# A helical minibinder against egg-white cystatin

A tryptophan on a helix of egg-white cystatin marks one end of the site considered here. Beside it lie an arginine-bearing loop and a stretch of nonpolar strand surface, which a 72-residue minibinder covers mainly with its third and fourth helices. All structures are predictions, and every change in binding is a computational assessment of them rather than a measurement.

Target sequence: RKASGTTGGFKAGTYLPPPHSTTKPGFPVPMDTDNPGVRKAARFGVYQYNNSSNDLFLFKEWQINKAMVQIVRGLKYMLHVEIGRTVCEKREHSSLDSCHFQRKKKLQQMLKCYFEVWIVPWLQKAHVPVALCH

Starting binder: QSPRQMLEELNNGAVDPKSPDFTEDFKAFGKKYMPEDDYEEFAEIVGELGQFPQLRERLIEFAKDYARDMMQ

Predicted structure:
Amino acid sequence: RKASGTTGGFKAGTYLPPPHSTTKPGFPVPMDTDNPGVRKAARFGVYQYNNSSNDLFLFKEWQINKAMVQIVRGLKYMLHVEIGRTVCEKREHSSLDSCHFQRKKKLQQMLKCYFEVWIVPWLQKAHVPVALCH
Amino acid sequence: QSPRQMLEELNNGAVDPKSPDFTEDFKAFGKKYMPEDDYEEFAEIVGELGQFPQLRERLIEFAKDYARDMMQ
């Protein structure tokens, strides 16, 4: 059993409830947008967008513009991400890594998104409580 | 190495958040207690976030949360 877009440590398809920790959140800090953890978190945001979208095609992260991370019970990522429509149809269940962006102007669409992604790495859990795209 | 022992050592100050060697000491601590898959991700997280001194105590709490979850 392998999760699409997940490398090592994570299991696909697990829905996580909100955090129940009594530990106070740490102070948010900025992270480089090319950080591997940031890139993984952005992909989870994209999965959430695609799961709730009515579009025919899958969207994929185009550019991560800003990333903040906060230590909670796990890690909470707060991301500003631009996502773009790809050539992969949603119903085909293609891996996003193999999906190229639309090149025909009539099919191109970019969205500016804000994602909050909560990850508990050792429990193989990821949750996207906030995915706001426009 | 047991998760209970890991938690006990963390509670007893096995990793000093004020040490100039915090990141390397914490990685070595994690290697002692964690399976390889968990350790690889832990080491990445500590390497990225341990450079912020204000987060080091929270990173120790992060490891305590890990240990508590592994006990269940």

Each design makes replacements in the best binder so far, called the reference, and is compared with it.

## Helix 2, outside the contact surface

The first design changes lysine 27 to isoleucine, at a position with no lasting target contact. Predicted affinity increases, and this becomes the reference. The isoleucine also makes no stable contact, so the interface does not explain the gain.

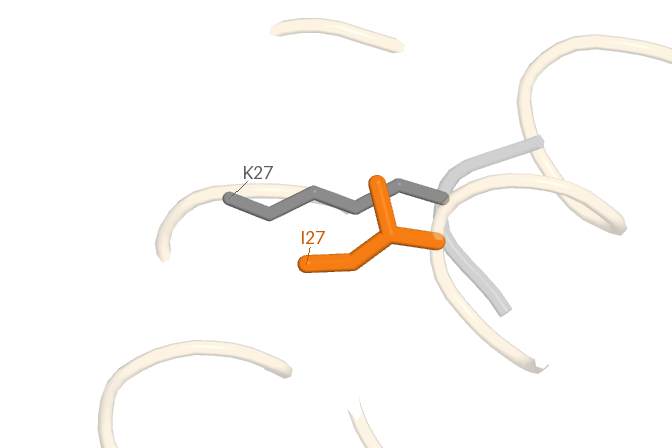
Lysine 27 to isoleucine, with the old side chain gray and the new one orange; target residues, blue in close-ups, are too distant to appear here. Here and below, any dashes link polar atoms that lie close in one sampled model; the text goes by what most predictions agree on, which may be fewer bonds.

## The strand surface and the tryptophan

The next design changes isoleucine 45 to glutamate and aspartate 69 to threonine. The isoleucine rests on target Leu75, while the aspartate forms a salt bridge with target Arg73, hydrogen-bonds to Trp122 and touches Leu123. The pair is predicted to destabilize the complex severely, and no reliable binding arrangement emerges. Either a charge against leucine or the loss of the aspartate's polar bonds could be responsible.

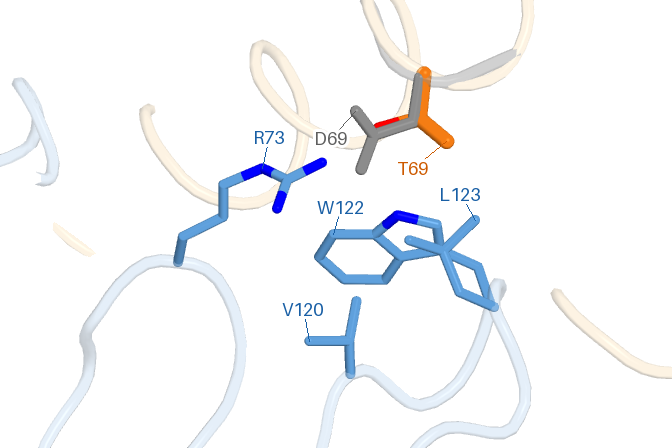
Aspartate 69 to threonine, overlaid on the earlier pose beside target Arg73, Trp122 and Leu123.

Leucine 55 to phenylalanine enlarges a side chain lying on target Val29 and Ile71. This design is predicted to bind much more weakly. The ring keeps both partners and adds target Val69, but binder Asp69 loses target Leu123, suggesting that the extra bulk shifts helix 4.

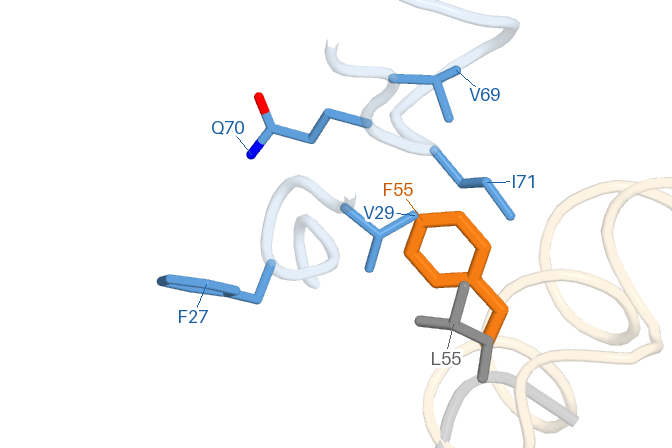
Leucine 55 to phenylalanine, near target Val29, Val69 and Ile71.

Phenylalanine 62 to tyrosine adds a hydroxyl to a ring seated among target Ile71, Gly74, Leu75 and Trp122. Predicted affinity decreases. The ring retains its neighbours, binder Glu41 gains a salt bridge with target Lys40, and binder Leu49 reaches target Val69, so the contacts leave the decline unexplained.

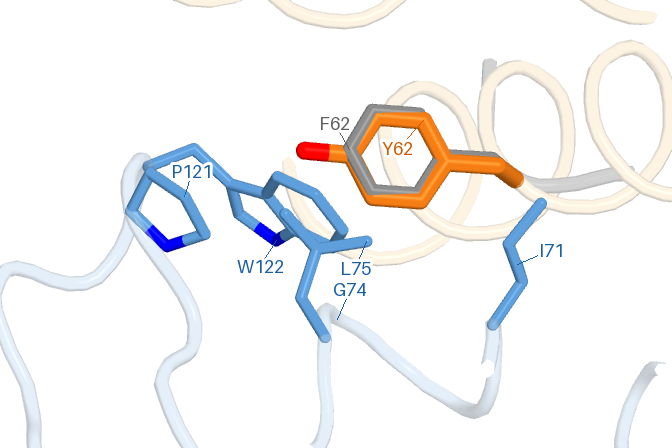
Phenylalanine 62 to tyrosine, among target Ile71, Gly74, Leu75 and Trp122.

Aspartate 65 to tyrosine alters a residue lying against target Arg73 and Trp122. The replacement is expected to hurt greatly, and the binder can no longer be placed with confidence. A small acid probably suits the space beside the positive arginine better than a bulky ring.

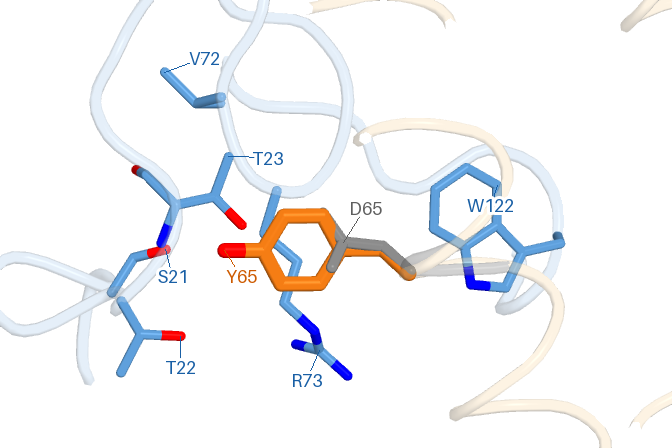
Aspartate 65 to tyrosine, superimposed on the earlier pose near target Arg73 and Trp122.

A broader design combines leucine 49 to alanine, leucine 59 to phenylalanine, aspartate 65 to glycine and tyrosine 66 to aspartate. On the target, the original residues touch Met31 and Ile71, Ile71 alone, Arg73 and Trp122, and Trp122 alone, respectively. Predicted affinity falls steeply, leaving the geometry uncertain. Lost nonpolar packing and a helix loosened by glycine are plausible causes, but cannot be separated.

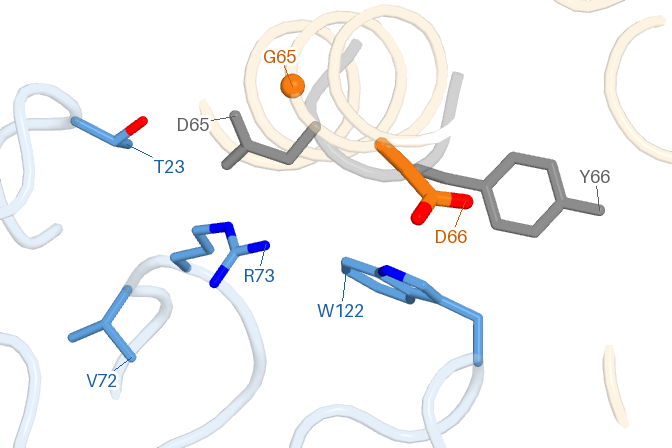
Tyrosine 66 to aspartate and aspartate 65 to glycine, overlaid on the earlier pose by target Arg73 and Trp122.

## Helix 4 and the target's neighbouring loop

Binder Arg58 hydrogen-bonds to the backbone of target Lys24 and lies along Lys24, Pro25, Gly26 and Ile71. One design changes arginine 58 to lysine, together with isoleucine 45 to valine, leucine 59 to glutamine and methionine 70 to serine, at positions touching target Leu75, Ile71 and Trp122, respectively. The set is predicted to destabilize the complex greatly. No dependable pose remains, perhaps because several nonpolar contacts are weakened at once.

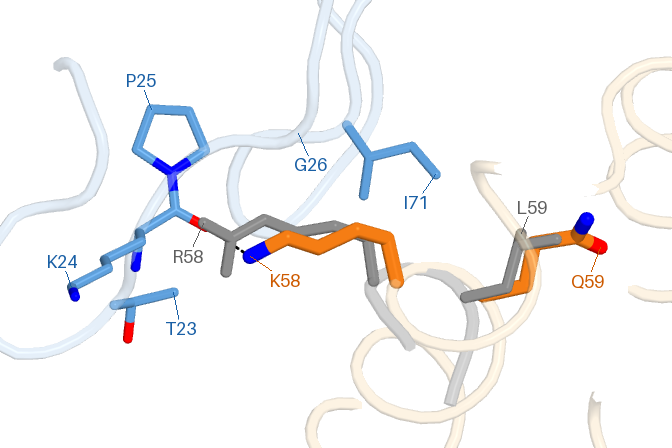
Arginine 58 to lysine and leucine 59 to glutamine, near target Lys24, Gly26 and Ile71.

Phenylalanine 62 to tryptophan returns to the ring between target Ile71, Gly74, Leu75 and Trp122. Much weaker binding is predicted, with no well-defined complex. The double ring is probably too large for this recess.

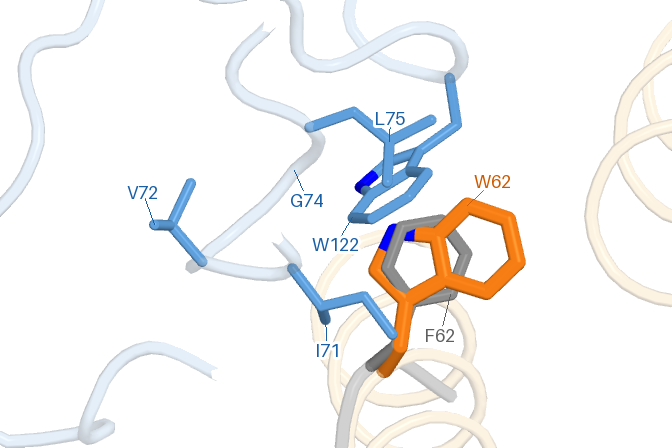
Phenylalanine 62 to tryptophan, with target Ile71, Gly74, Leu75 and Trp122.

Arginine 58 to glutamine and leucine 59 to tyrosine alter two neighbours of target Ile71, the first also bonded to the Lys24 backbone. Together they are expected to hurt badly, and the binder's placement becomes unreliable. Every design replacing binder Leu59 has fared poorly, which suggests that leucine fits well there, although none changes it alone.

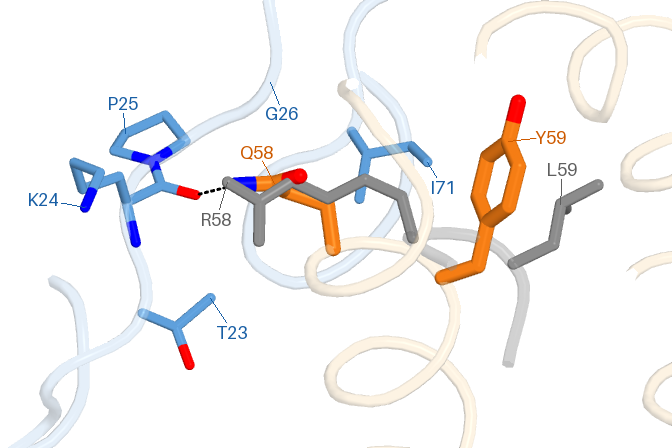
Arginine 58 to glutamine and leucine 59 to tyrosine, beside target Lys24, Gly26 and Ile71.

Another design pairs glutamine 54 to arginine with arginine 58 to serine. The glutamine has no regular partner, whereas the original arginine spans the target's Lys24 loop and Ile71. This design is predicted to bind more tightly and becomes the reference. Binder Arg54 now lies against target Phe27, while Ser58 keeps only target Ile71. Arginine often packs well on aromatic rings, which may offset the lost hydrogen bond, though either replacement could supply the gain.

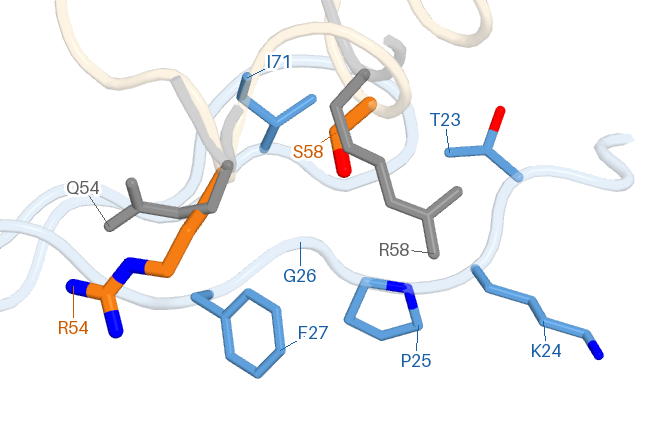
Arginine 58 to serine and glutamine 54 to arginine, with target Lys24, Phe27 and Ile71.

## Either side of the tryptophan

Aspartate 69 to leucine replaces the acid that bonds to target Arg73 and Trp122 and touches Leu123. Predicted affinity decreases sharply, and no convincing pose is found. Leucine is similar in size but can form neither the salt bridge nor the hydrogen bond, so those polar interactions appear important.

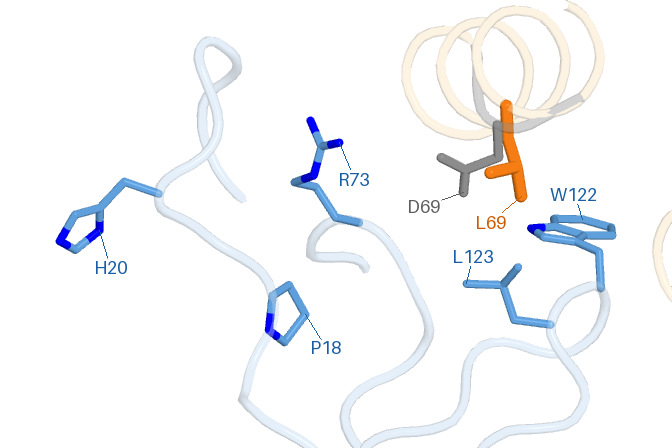
Aspartate 69 to leucine, beside target Arg73, Trp122 and Leu123.

Glycine 47 to lysine, at a position without steady contacts, accompanies a repeat of phenylalanine 62 to tyrosine against target Ile71, Gly74, Leu75 and Trp122. The combination is predicted to stabilize the complex, and both replacements are kept. The tyrosine preserves the ring's contacts and the lysine adds none. Since tyrosine alone was unfavorable earlier, the benefit may come from lysine steadying helix 3 better than flexible glycine.

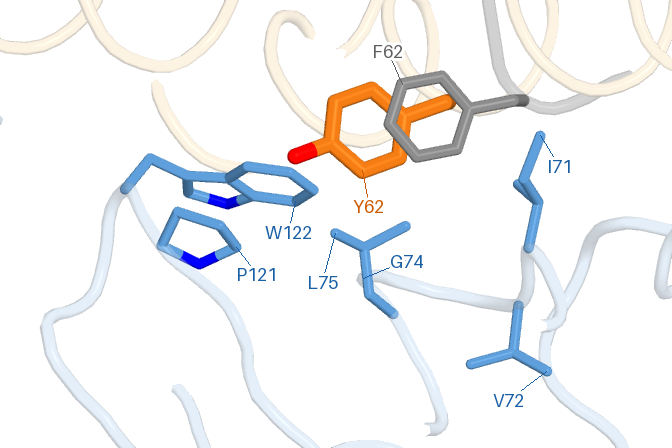
Phenylalanine 62 to tyrosine, with target Ile71, Leu75, Pro121 and Trp122.

## The rim and the nonpolar centre

Glycine 50 to aspartate and glutamate 61 to asparagine come next; the glycine has no persistent partner, and the glutamate touches target Thr23. The design is predicted to bind far more weakly and lacks a trustworthy pose. The contacts offer little explanation, although glycine near the end of helix 3 may permit a turn that aspartate disturbs.

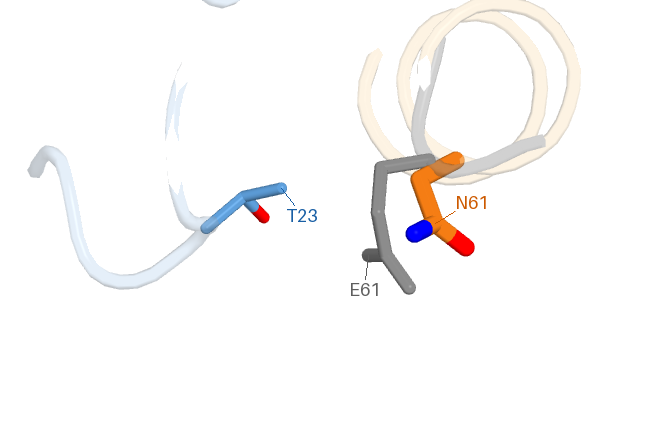
Glutamate 61 to asparagine, next to target Thr23.

Glutamate 61 to asparagine recurs with glutamate 36 to proline, glutamate 48 to alanine and leucine 55 to valine. Binder Glu61 touches target Thr23, and Glu36 has no stable contact. Binder Glu48 meets target Met31 and hydrogen-bonds to Asn35, while binder Leu55 covers target Gly26, Phe27, Val29 and Ile71. The set is expected to help, and all four are carried forward.

The alanine only grazes its partners, the valine keeps just target Val29, and the proline and asparagine make no lasting contact. Binder Leu49, however, gains target Val69, so smaller neighbours may let it settle closer. No single replacement can be credited, but the tolerance of asparagine here points to binder Asp50 as the preceding design's likelier problem.

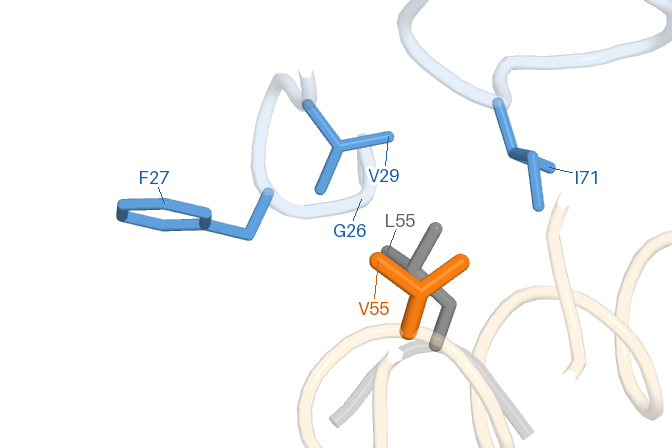
Leucine 55 to valine, near target Gly26, Phe27, Val29 and Ile71.

Alanine 48 to glutamine and leucine 49 to glutamate alter adjacent residues, the first brushing target Met31 and Asn35, the second covering target Met31, Val69 and Ile71. Predicted affinity drops substantially. Both new residues touch target Met31, but the glutamate trades Val69 and Ile71 for Val29, and binder Glu41 loses its salt bridge with target Lys40. The cost of placing a charge on a nonpolar patch is the likeliest cause.

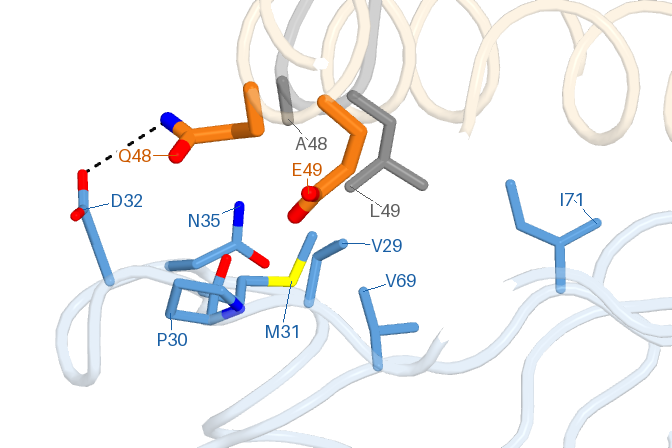
Leucine 49 to glutamate and alanine 48 to glutamine, with target Val29, Met31, Val69 and Ile71.

Tyrosine 62 to phenylalanine removes the hydroxyl from the ring contacting target Ile71, Gly74, Leu75 and Trp122. Predicted affinity is essentially unchanged, and the reference keeps tyrosine. Phenylalanine adds target Pro121, while binder Leu49 loses target Val69 and binder Asp65 loses target Arg73. Any preference between these rings seems to depend on the surrounding sequence.

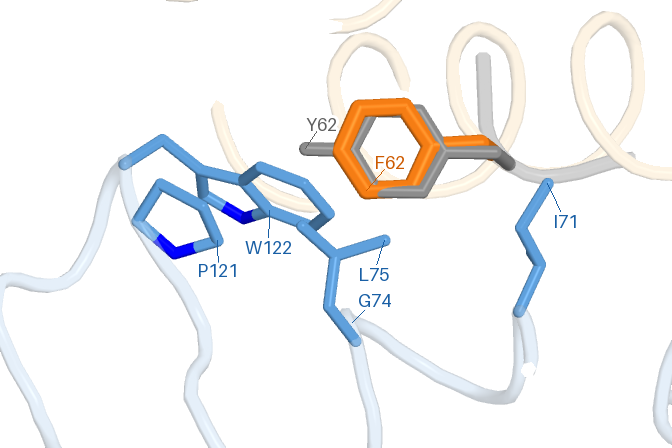
Tyrosine 62 to phenylalanine, among target Ile71, Leu75, Pro121 and Trp122.

## The whole interface

The best design carries Ile27, Pro36, Lys47, Ala48, Arg54, Val55, Ser58, Asn61 and Tyr62. It is predicted to bind far more tightly than the starting binder, through a confidently modelled interface.

Final binder: QSPRQMLEELNNGAVDPKSPDFTEDFIAFGKKYMPPDDYEEFAEIVKALGQFPRVRESLINYAKDYARDMMQ

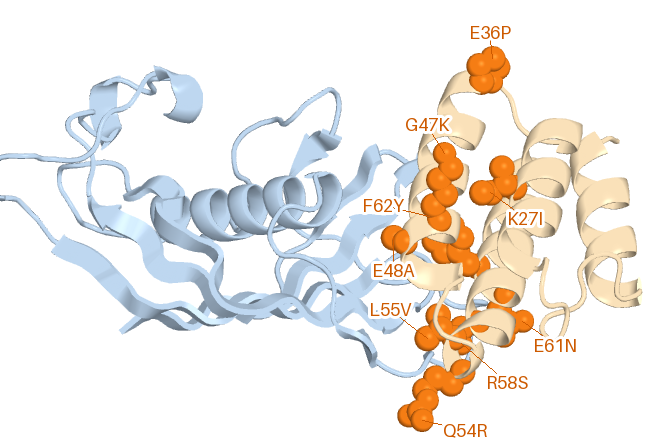
The final complex, with the target pale blue, the binder pale orange and side chains that differ from the start shown as orange spheres.

The predictions favor nonpolar side chains over the target's strands: binder Ile45 on target Leu75, binder Leu49 and Leu59 around target Ile71, and binder Phe52 and a compact Val55 on target Val29. Binder position 62 suits a single aromatic ring, joining Tyr66 and Met70 around target Trp122. Small acids are preferred at binder positions 65 and 69, beside target Arg73, with Asp69 also hydrogen-bonding to the tryptophan. At the edges, binder Glu41 pairs with target Lys40, and binder Arg54 meets target Phe27.

The clearest things to avoid in the binder are phenylalanine at 55, tryptophan at 62, tyrosine at 65 and loss of the acid at 69. Combined replacements also argue, less directly, against acids at 45, 49 or 50 and against replacing Leu59.